The target is a PIN domain-containing protein from Microthrixaceae.

Target sequence: MRLLVDTHVWLWWLAGEPLSKKAADLVADPVNEVWLSSASVWEAAIKASLGKLDVPEGALDASLGFDELAIRWAHAEAVKELPLHHRDPFDRMIIAQAQVESMTIVTRDHQFDAYEVQLVAA

Starting antibody Fv, numbered sequentially along each chain: VH: EVKLDETGGGLVQPGRPMKLSCVASGFSITSFIMNWVRQSPEKGLEWVAQILNKKFNYETYYSDSVKGRFTISRDDSKSSVYLQMNNLRAEDMGIYYCTSMRLITNYWGQGTLVTVSA VL: DVVMTQTPLSLPVSLGDQASISCRSSQSLLTSFGGNLLHWYLQKPGQSPKLLIYKVSNRYSGVPDRFSGSGSGTDFTLKISRVEAEDLGVYFCSQSSPGSRTFGGGTKLEIK

Modelled complex:
Amino acid sequence: MRLLVDTHVWLWWLAGEPLSKKAADLVADPVNEVWLSSASVWEAAIKASLGKLDVPEGALDASLGFDELAIRWAHAEAVKELPLHHRDPFDRMIIAQAQVESMTIVTRDHQFDAYEVQLVAA
Amino acid sequence: EVKLDETGGGLVQPGRPMKLSCVASGFSITSFIMNWVRQSPEKGLEWVAQILNKKFNYETYYSDSVKGRFTISRDDSKSSVYLQMNNLRAEDMGIYYCTSMRLITNYWGQGTLVTVSA
Amino acid sequence: DVVMTQTPLSLPVSLGDQASISCRSSQSLLTSFGGNLLHWYLQKPGQSPKLLIYKVSNRYSGVPDRFSGSGSGTDFTLKISRVEAEDLGVYFCSQSSPGSRTFGGGTKLEIK
């Protein structure tokens, strides 16, 4: 499987929060890929600059085990085809990327249920 | 079955070189950080060397006790990791394990014994 | 280097007992984002070490819930609520960071 973690799951993992048993088993399986979107890093950086999130220096070094998912033109263009269930542009980018790249999103956010995308509860 | 298999250990005289090999089966090592760890009765478990994946330009790190004498390398197309050990010393004796790490994924080989004796 | 000190060095138990192993680091393992990079391994006789607990309290895949970890900063504890024969062996704590890791001296869990 190709797993794409959402922003909150990434930050909880950095802080030491456990994944669900199902998500942990999938991440531990070496045949699966685990990806982190540049959209999540961008969102965290904006929140940190606004004083809304404490993302200290070294967070990316601590994320060495994630494959980096860059935002490509195909991802950005695909956002226009998403139903308008979310207003958060970062969540919409993650959903669009997962659809384009055939990835399964690891999330605790039930709002993602509204989209045509595979999900694993974190 | 996911495995790491070390080979190349044995008896060697002080000052001589030795090369260890580790072959992974059942998975691709391409995304993994790979390490060598050794174990001796005197020092217990001791990390030796690390090599990052292709995304991080295969950067390498060494413990101070082996820096300048040992070289870690990898060949992802052969699912293999290597440890070139030059100028071996008595304190380098032990069981050498190949280990792989990616987030919470962690595998250890069975180890290969390196004996350094005059 | 971060020095990892385990106590006790040997822990004799009867089957069914609770066991507790302590690990102390010479420097705080608390990262700037709140996580501690402290792990526990079990080495059974004749086997290589295997990951048991990662990031203080997270059980690795397949590890029974009788194992629990706790602690923060410099002081960490591994507990086994009911020791079984398969739990016997040597337990190691370890810290990790990019390009570095160190191990405790080990704690041998053995039958009285």

All structures and binding outcomes here are computed predictions, not measurements.

Round 1 swaps light S32E in CDR-L1, where the serine rests against target P56. The variant is predicted to perform worse than the parent, the best design so far. The model cannot place it reliably, so contacts offer no explanation.

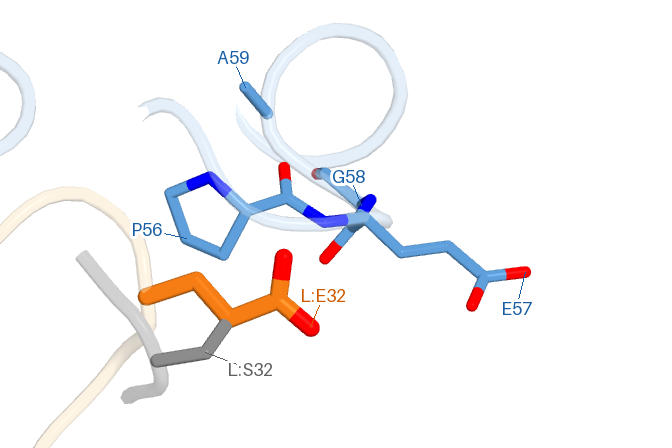
Light S32E overlaid on the parent's pose near target P56 and E57, with the old side chain gray, the new one orange and the target blue. Dashes in these pictures mark polar contacts in a single prediction; the text follows the consensus of the predictions, so the two can differ.

Round 2 tries heavy F56R in CDR-H2, where the phenylalanine touches target L64. Predicted affinity rises, and this becomes the parent. Arginine keeps the L64 contact and adds a salt bridge to target D61, probably because its long stem can lie along the leucine while its charged tip reaches the acid.

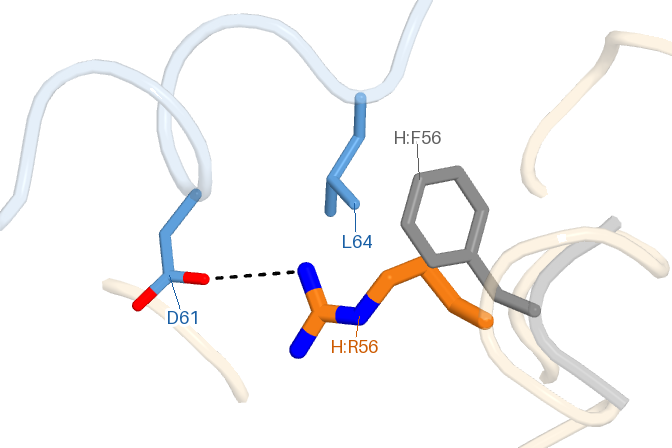
Heavy F56R with target D61 and L64.

Round 3 pairs light S96A and P98I in CDR-L3, where neither parent residue steadily touches the target. Modelled binding is much worse. No dependable pose emerges, and the two swaps cannot be separated here.

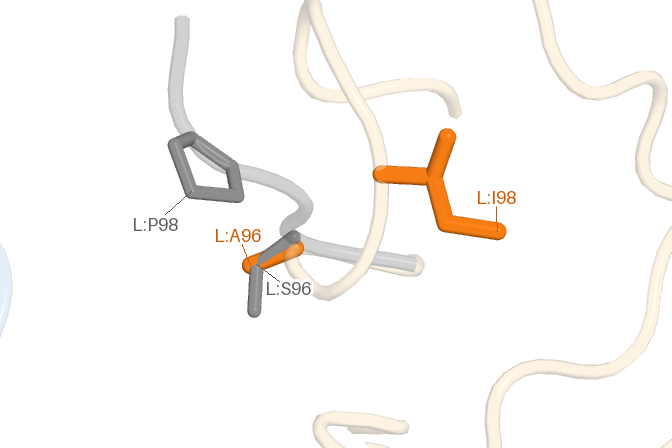
Light S96A and P98I, with no target residue close enough to draw.

Round 4 takes light P98I alone, again replacing a proline with no steady contact. The computed result is a large loss relative to the parent, with an uncertain pose. This swap suffices to hurt the present design, perhaps by altering the loop's shape.

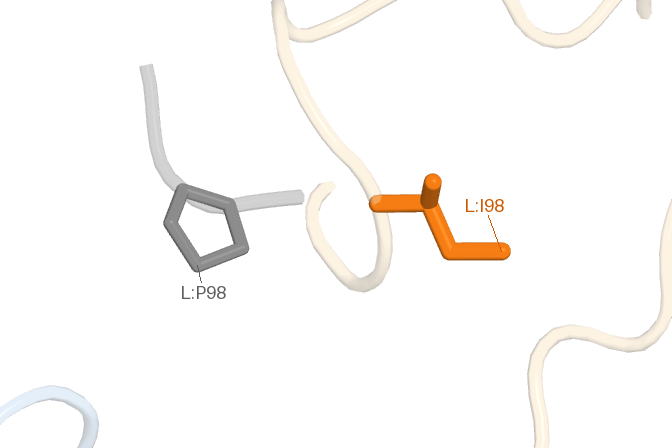
Light P98I overlaid on the parent's pose, with no target residue close enough to draw.

Round 5 combines heavy L103I with light F33D and G34A. Heavy L103, in CDR-H3, nestles among target W13, V27, V34, G65 and F66. Light F33 touches target L14, P56 and A59, and light G34 grazes A15. The predicted grip is far weaker than the parent's, and the pose is unresolved. A charge facing a nonpolar patch or a reshaped leucine site could each be responsible.

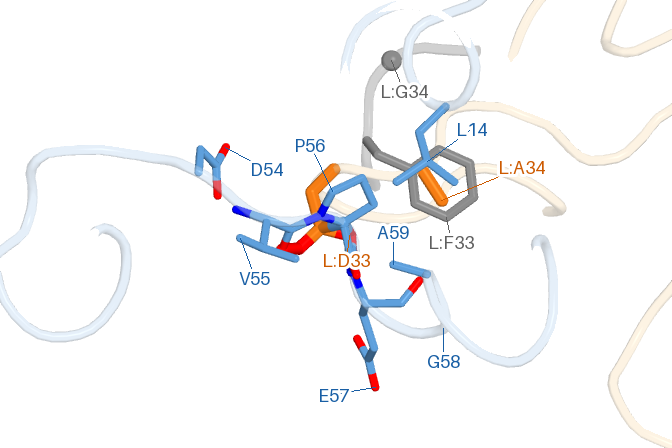
Light F33D and G34A with target L14, P56 and A59.

Round 6 makes heavy K55G with light F33Y and Y60F. The lysine touches target L64 and hydrogen-bonds to the backbone of L64 and F66. Light F33 lies on its nonpolar patch, and light Y60 brushes target A28. Computed binding compares unfavorably with the parent's. Light Y33 meets target L14, P56 and A62, and light F60 meets A28, but the glycine holds nothing. Losing the lysine's bonds is a plausible cause, though not isolated.

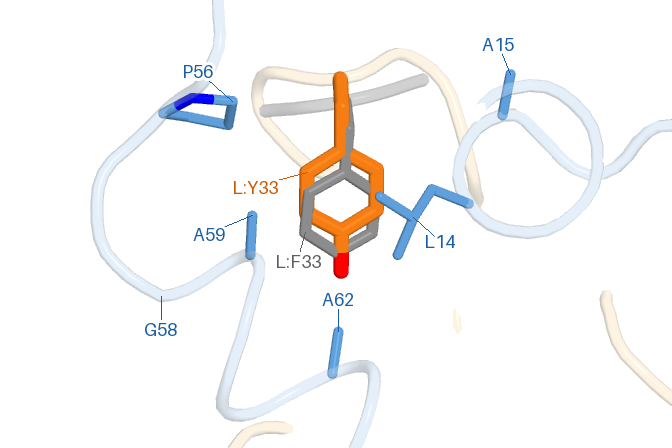
Light F33Y with target L14, P56, A59 and A62.

Round 7 swaps heavy T105Q in CDR-H3. The threonine hydrogen-bonds to the backbone of target V27 and A28 and touches A28 and P30. The variant is predicted to perform worse than the parent. Glutamine bonds to V27 and D29 instead, suggesting that the shorter side chain fits this stretch of backbone better.

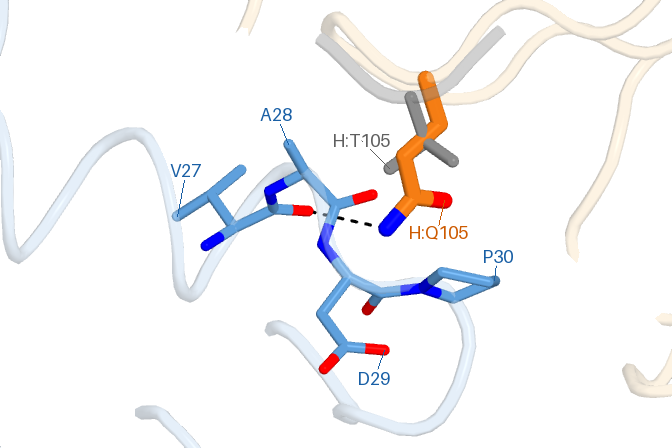
Heavy T105Q with target V27, A28, D29 and P30.

Round 8 combines heavy M101E with light G35A and P98I. Only the glycine, in CDR-L1, skims the target, at L14, A15 and G16. Predicted affinity rises, and all three swaps enter the parent. Light A35 settles against target A15, while the other two make no steady contact. The added methyl may improve the fit, but credit cannot be assigned. Light P98I, harmful alone, is accommodated in this company.

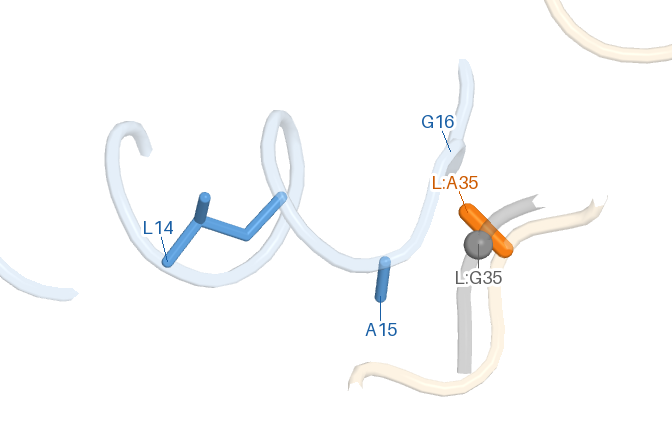
Light G35A with target L14, A15 and G16.

Round 9 tries light S97L, at a CDR-L3 serine with no lasting target contact. Modelled binding is better, and the swap is kept. The leucine also stays off the target, so direct contacts do not explain the gain.

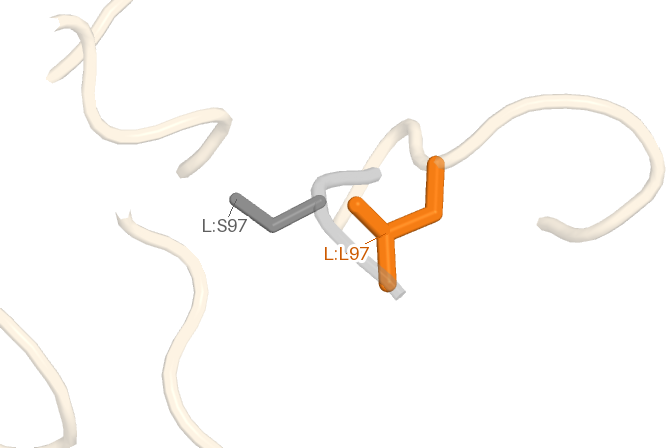
Light S97L, with no target residue close enough to draw.

Round 10 makes heavy N53Y and R56L with light Y54I. In this parent, heavy N53 hydrogen-bonds to the backbone of target L64, heavy R56 leans on L64, and framework light Y54 grazes target A24. The computed result is a large loss. Both heavy replacements retain those contacts, but light I54 is out of touch, and heavy K55 and R102 lose bonds to the backbone of target F66 and D29, respectively. Leucine also cannot pair with target D61. Any of these may contribute.

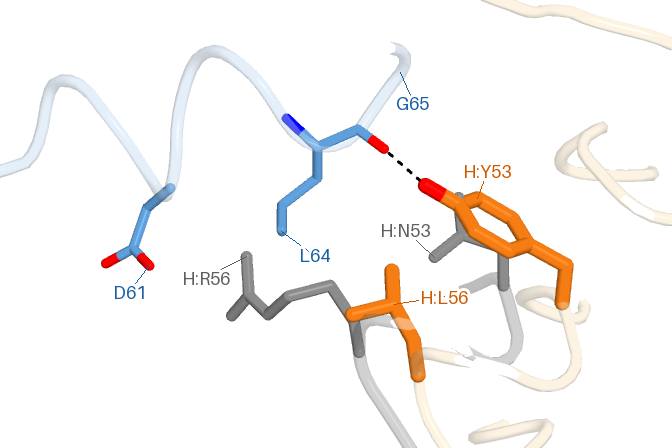
Heavy R56L and N53Y with target D61, L64 and G65.

Round 11 combines heavy K55N and L103M with light A35L. The lysine bonds to the backbone of target F66, the leucine fills its hydrophobic site, and the alanine touches target A15 and shares a backbone hydrogen bond with it. The predicted grip is far weaker than the parent's. Heavy N55 keeps its bond, but heavy M103 trades target V34 and G65 for S63 and L64. Light L35 touches target L14 and A15 without the backbone bond. The interface seems to shift, with no single swap clearly responsible.

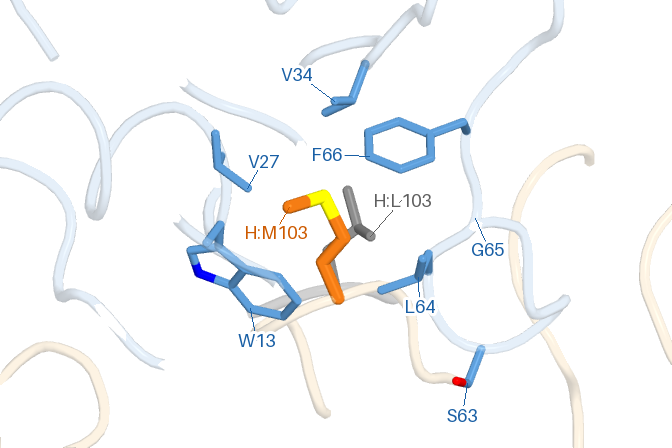
Heavy L103M with target W13, V27, V34, S63, L64 and F66.

Round 12 pairs light S32E with light V56A in CDR-L2. The serine touches target P56, and the valine has no steady partner. Computed binding is comparable to that of the parent, which stays. Glutamate keeps the P56 contact and alanine adds none, so the penalty in round 1 apparently depends on the surrounding sequence.

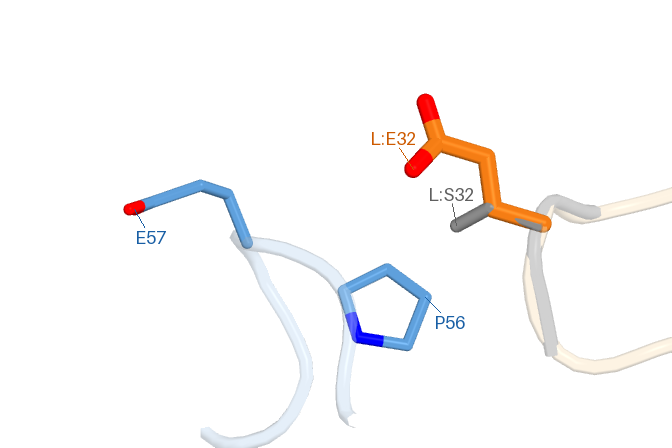
Light S32E with target P56 and E57.

Round 13 swaps light A35H, replacing the alanine that sits against target A15. The variant is predicted to perform far worse than the parent. Histidine touches target A15 and G16 and bonds to the backbone of L14, but the backbone bond to A15 disappears, as does light N58's bond to target G16. As with leucine, the extra bulk probably prevents a close approach.

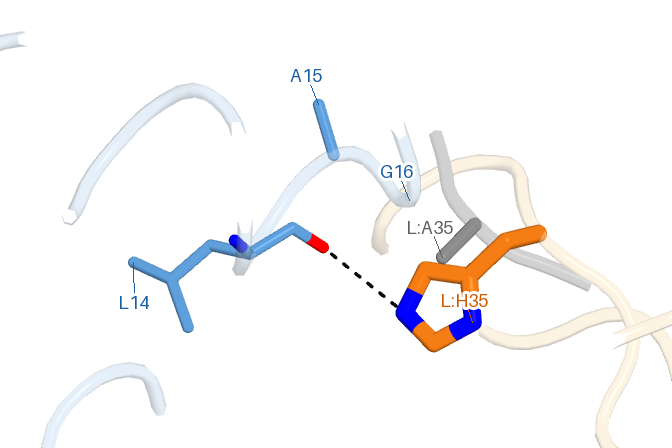
Light A35H with target L14, A15 and G16.

Round 14 makes heavy R102W and L103Y with light T31V. The arginine bonds to the backbone of target D29 and N32 and touches G65, the leucine occupies its usual site, and the threonine brushes target L14. Predicted affinity falls sharply, and no trustworthy pose results. Adjacent aromatic rings may crowd CDR-H3 while sacrificing the arginine's bonds.

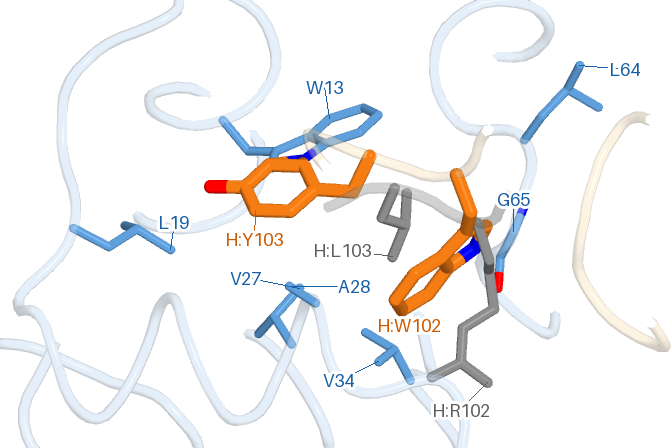
Heavy R102W and L103Y with target W13, V27, V34 and G65.

Round 15 tries light Y54W, where the tyrosine only just reaches target A24. Modelled binding is essentially unaffected, and the parent stays. Tryptophan meets target W13, but this new contact apparently brings no net benefit.

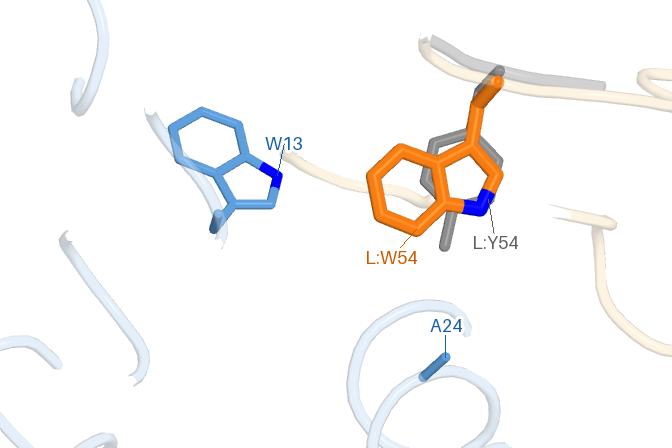
Light Y54W with target W13 and A24.

Round 16 swaps heavy L103F alone, at the site formed by target W13, V27, V34, G65 and F66. The computed result is a large loss relative to the parent. The ring retains W13, V27 and F66 but misses V34 and G65, and neighboring heavy R102 loses its bond to target D29. The site seems to select for leucine's shape, beyond hydrophobicity alone.

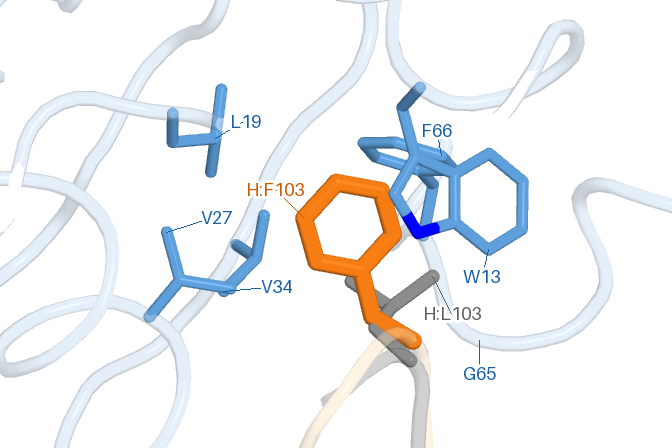
Heavy L103F with target W13, V27, V34, G65 and F66.

Round 17 pairs heavy M34F in CDR-H1 with light V56A, neither position being in steady contact with the target. The predicted grip is firmer than the parent's, and both swaps are kept. The new residues also stay off the target, while heavy R102 gains a bond to the backbone of target V27 and heavy I33 leaves target L64. An indirect adjustment of the loops is possible, but neither swap has been tested alone.

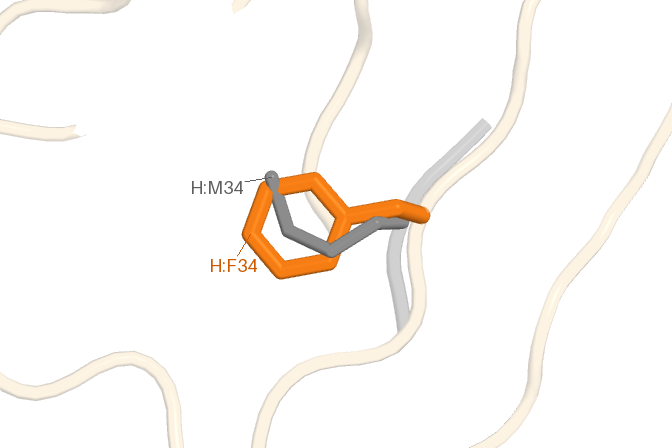
Heavy M34F, with no target residue close enough to draw.

This design is the best overall, with a confidently modelled interface and far better predicted binding than the start. It carries heavy M34F, F56R and M101E, and light G35A, V56A, S97L and P98I.

Final sequence: VH: EVKLDETGGGLVQPGRPMKLSCVASGFSITSFIFNWVRQSPEKGLEWVAQILNKKRNYETYYSDSVKGRFTISRDDSKSSVYLQMNNLRAEDMGIYYCTSERLITNYWGQGTLVTVSA VL: DVVMTQTPLSLPVSLGDQASISCRSSQSLLTSFGANLLHWYLQKPGQSPKLLIYKASNRYSGVPDRFSGSGSGTDFTLKISRVEAEDLGVYFCSQSLIGSRTFGGGTKLEIK

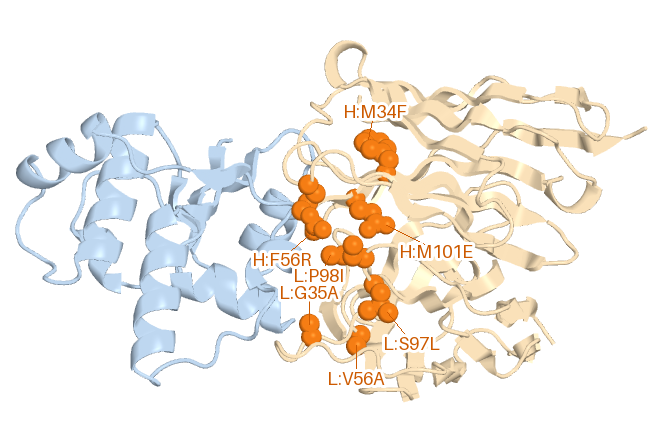
The final complex, with the target pale blue, the binder pale orange and the side chains that differ from the start as orange spheres.

The predictions favor a binder that combines closely fitted nonpolar contacts with hydrogen bonds to the target's backbone. CDR-H3 is central, with leucine at heavy 103 against target W13, V27, V34, G65 and F66, flanked by heavy R102 and the short, polar T105 bonding along target V27 to N32. Heavy I104 covers target A24, V27 and A28, while heavy V2, F27, F32 and Y107 surround target P30.

In CDR-H2, the models favor arginine at heavy 56, reaching target D61 and L64, with heavy N53 and K55 bonding to the nearby backbone. The favored light chain keeps aromatic F33 against target L14 and P56 and a small residue at position 35 beside target A15. Light K55, N58 and S61 supply bonds to target W13, G16 and D25.

The predictions argue against bulk at light 35, glutamine at heavy 105 and replacing heavy L103, although only phenylalanine is tested there alone. Positions off the interface can also help or hurt, and their predicted effect can depend on the swaps that accompany them.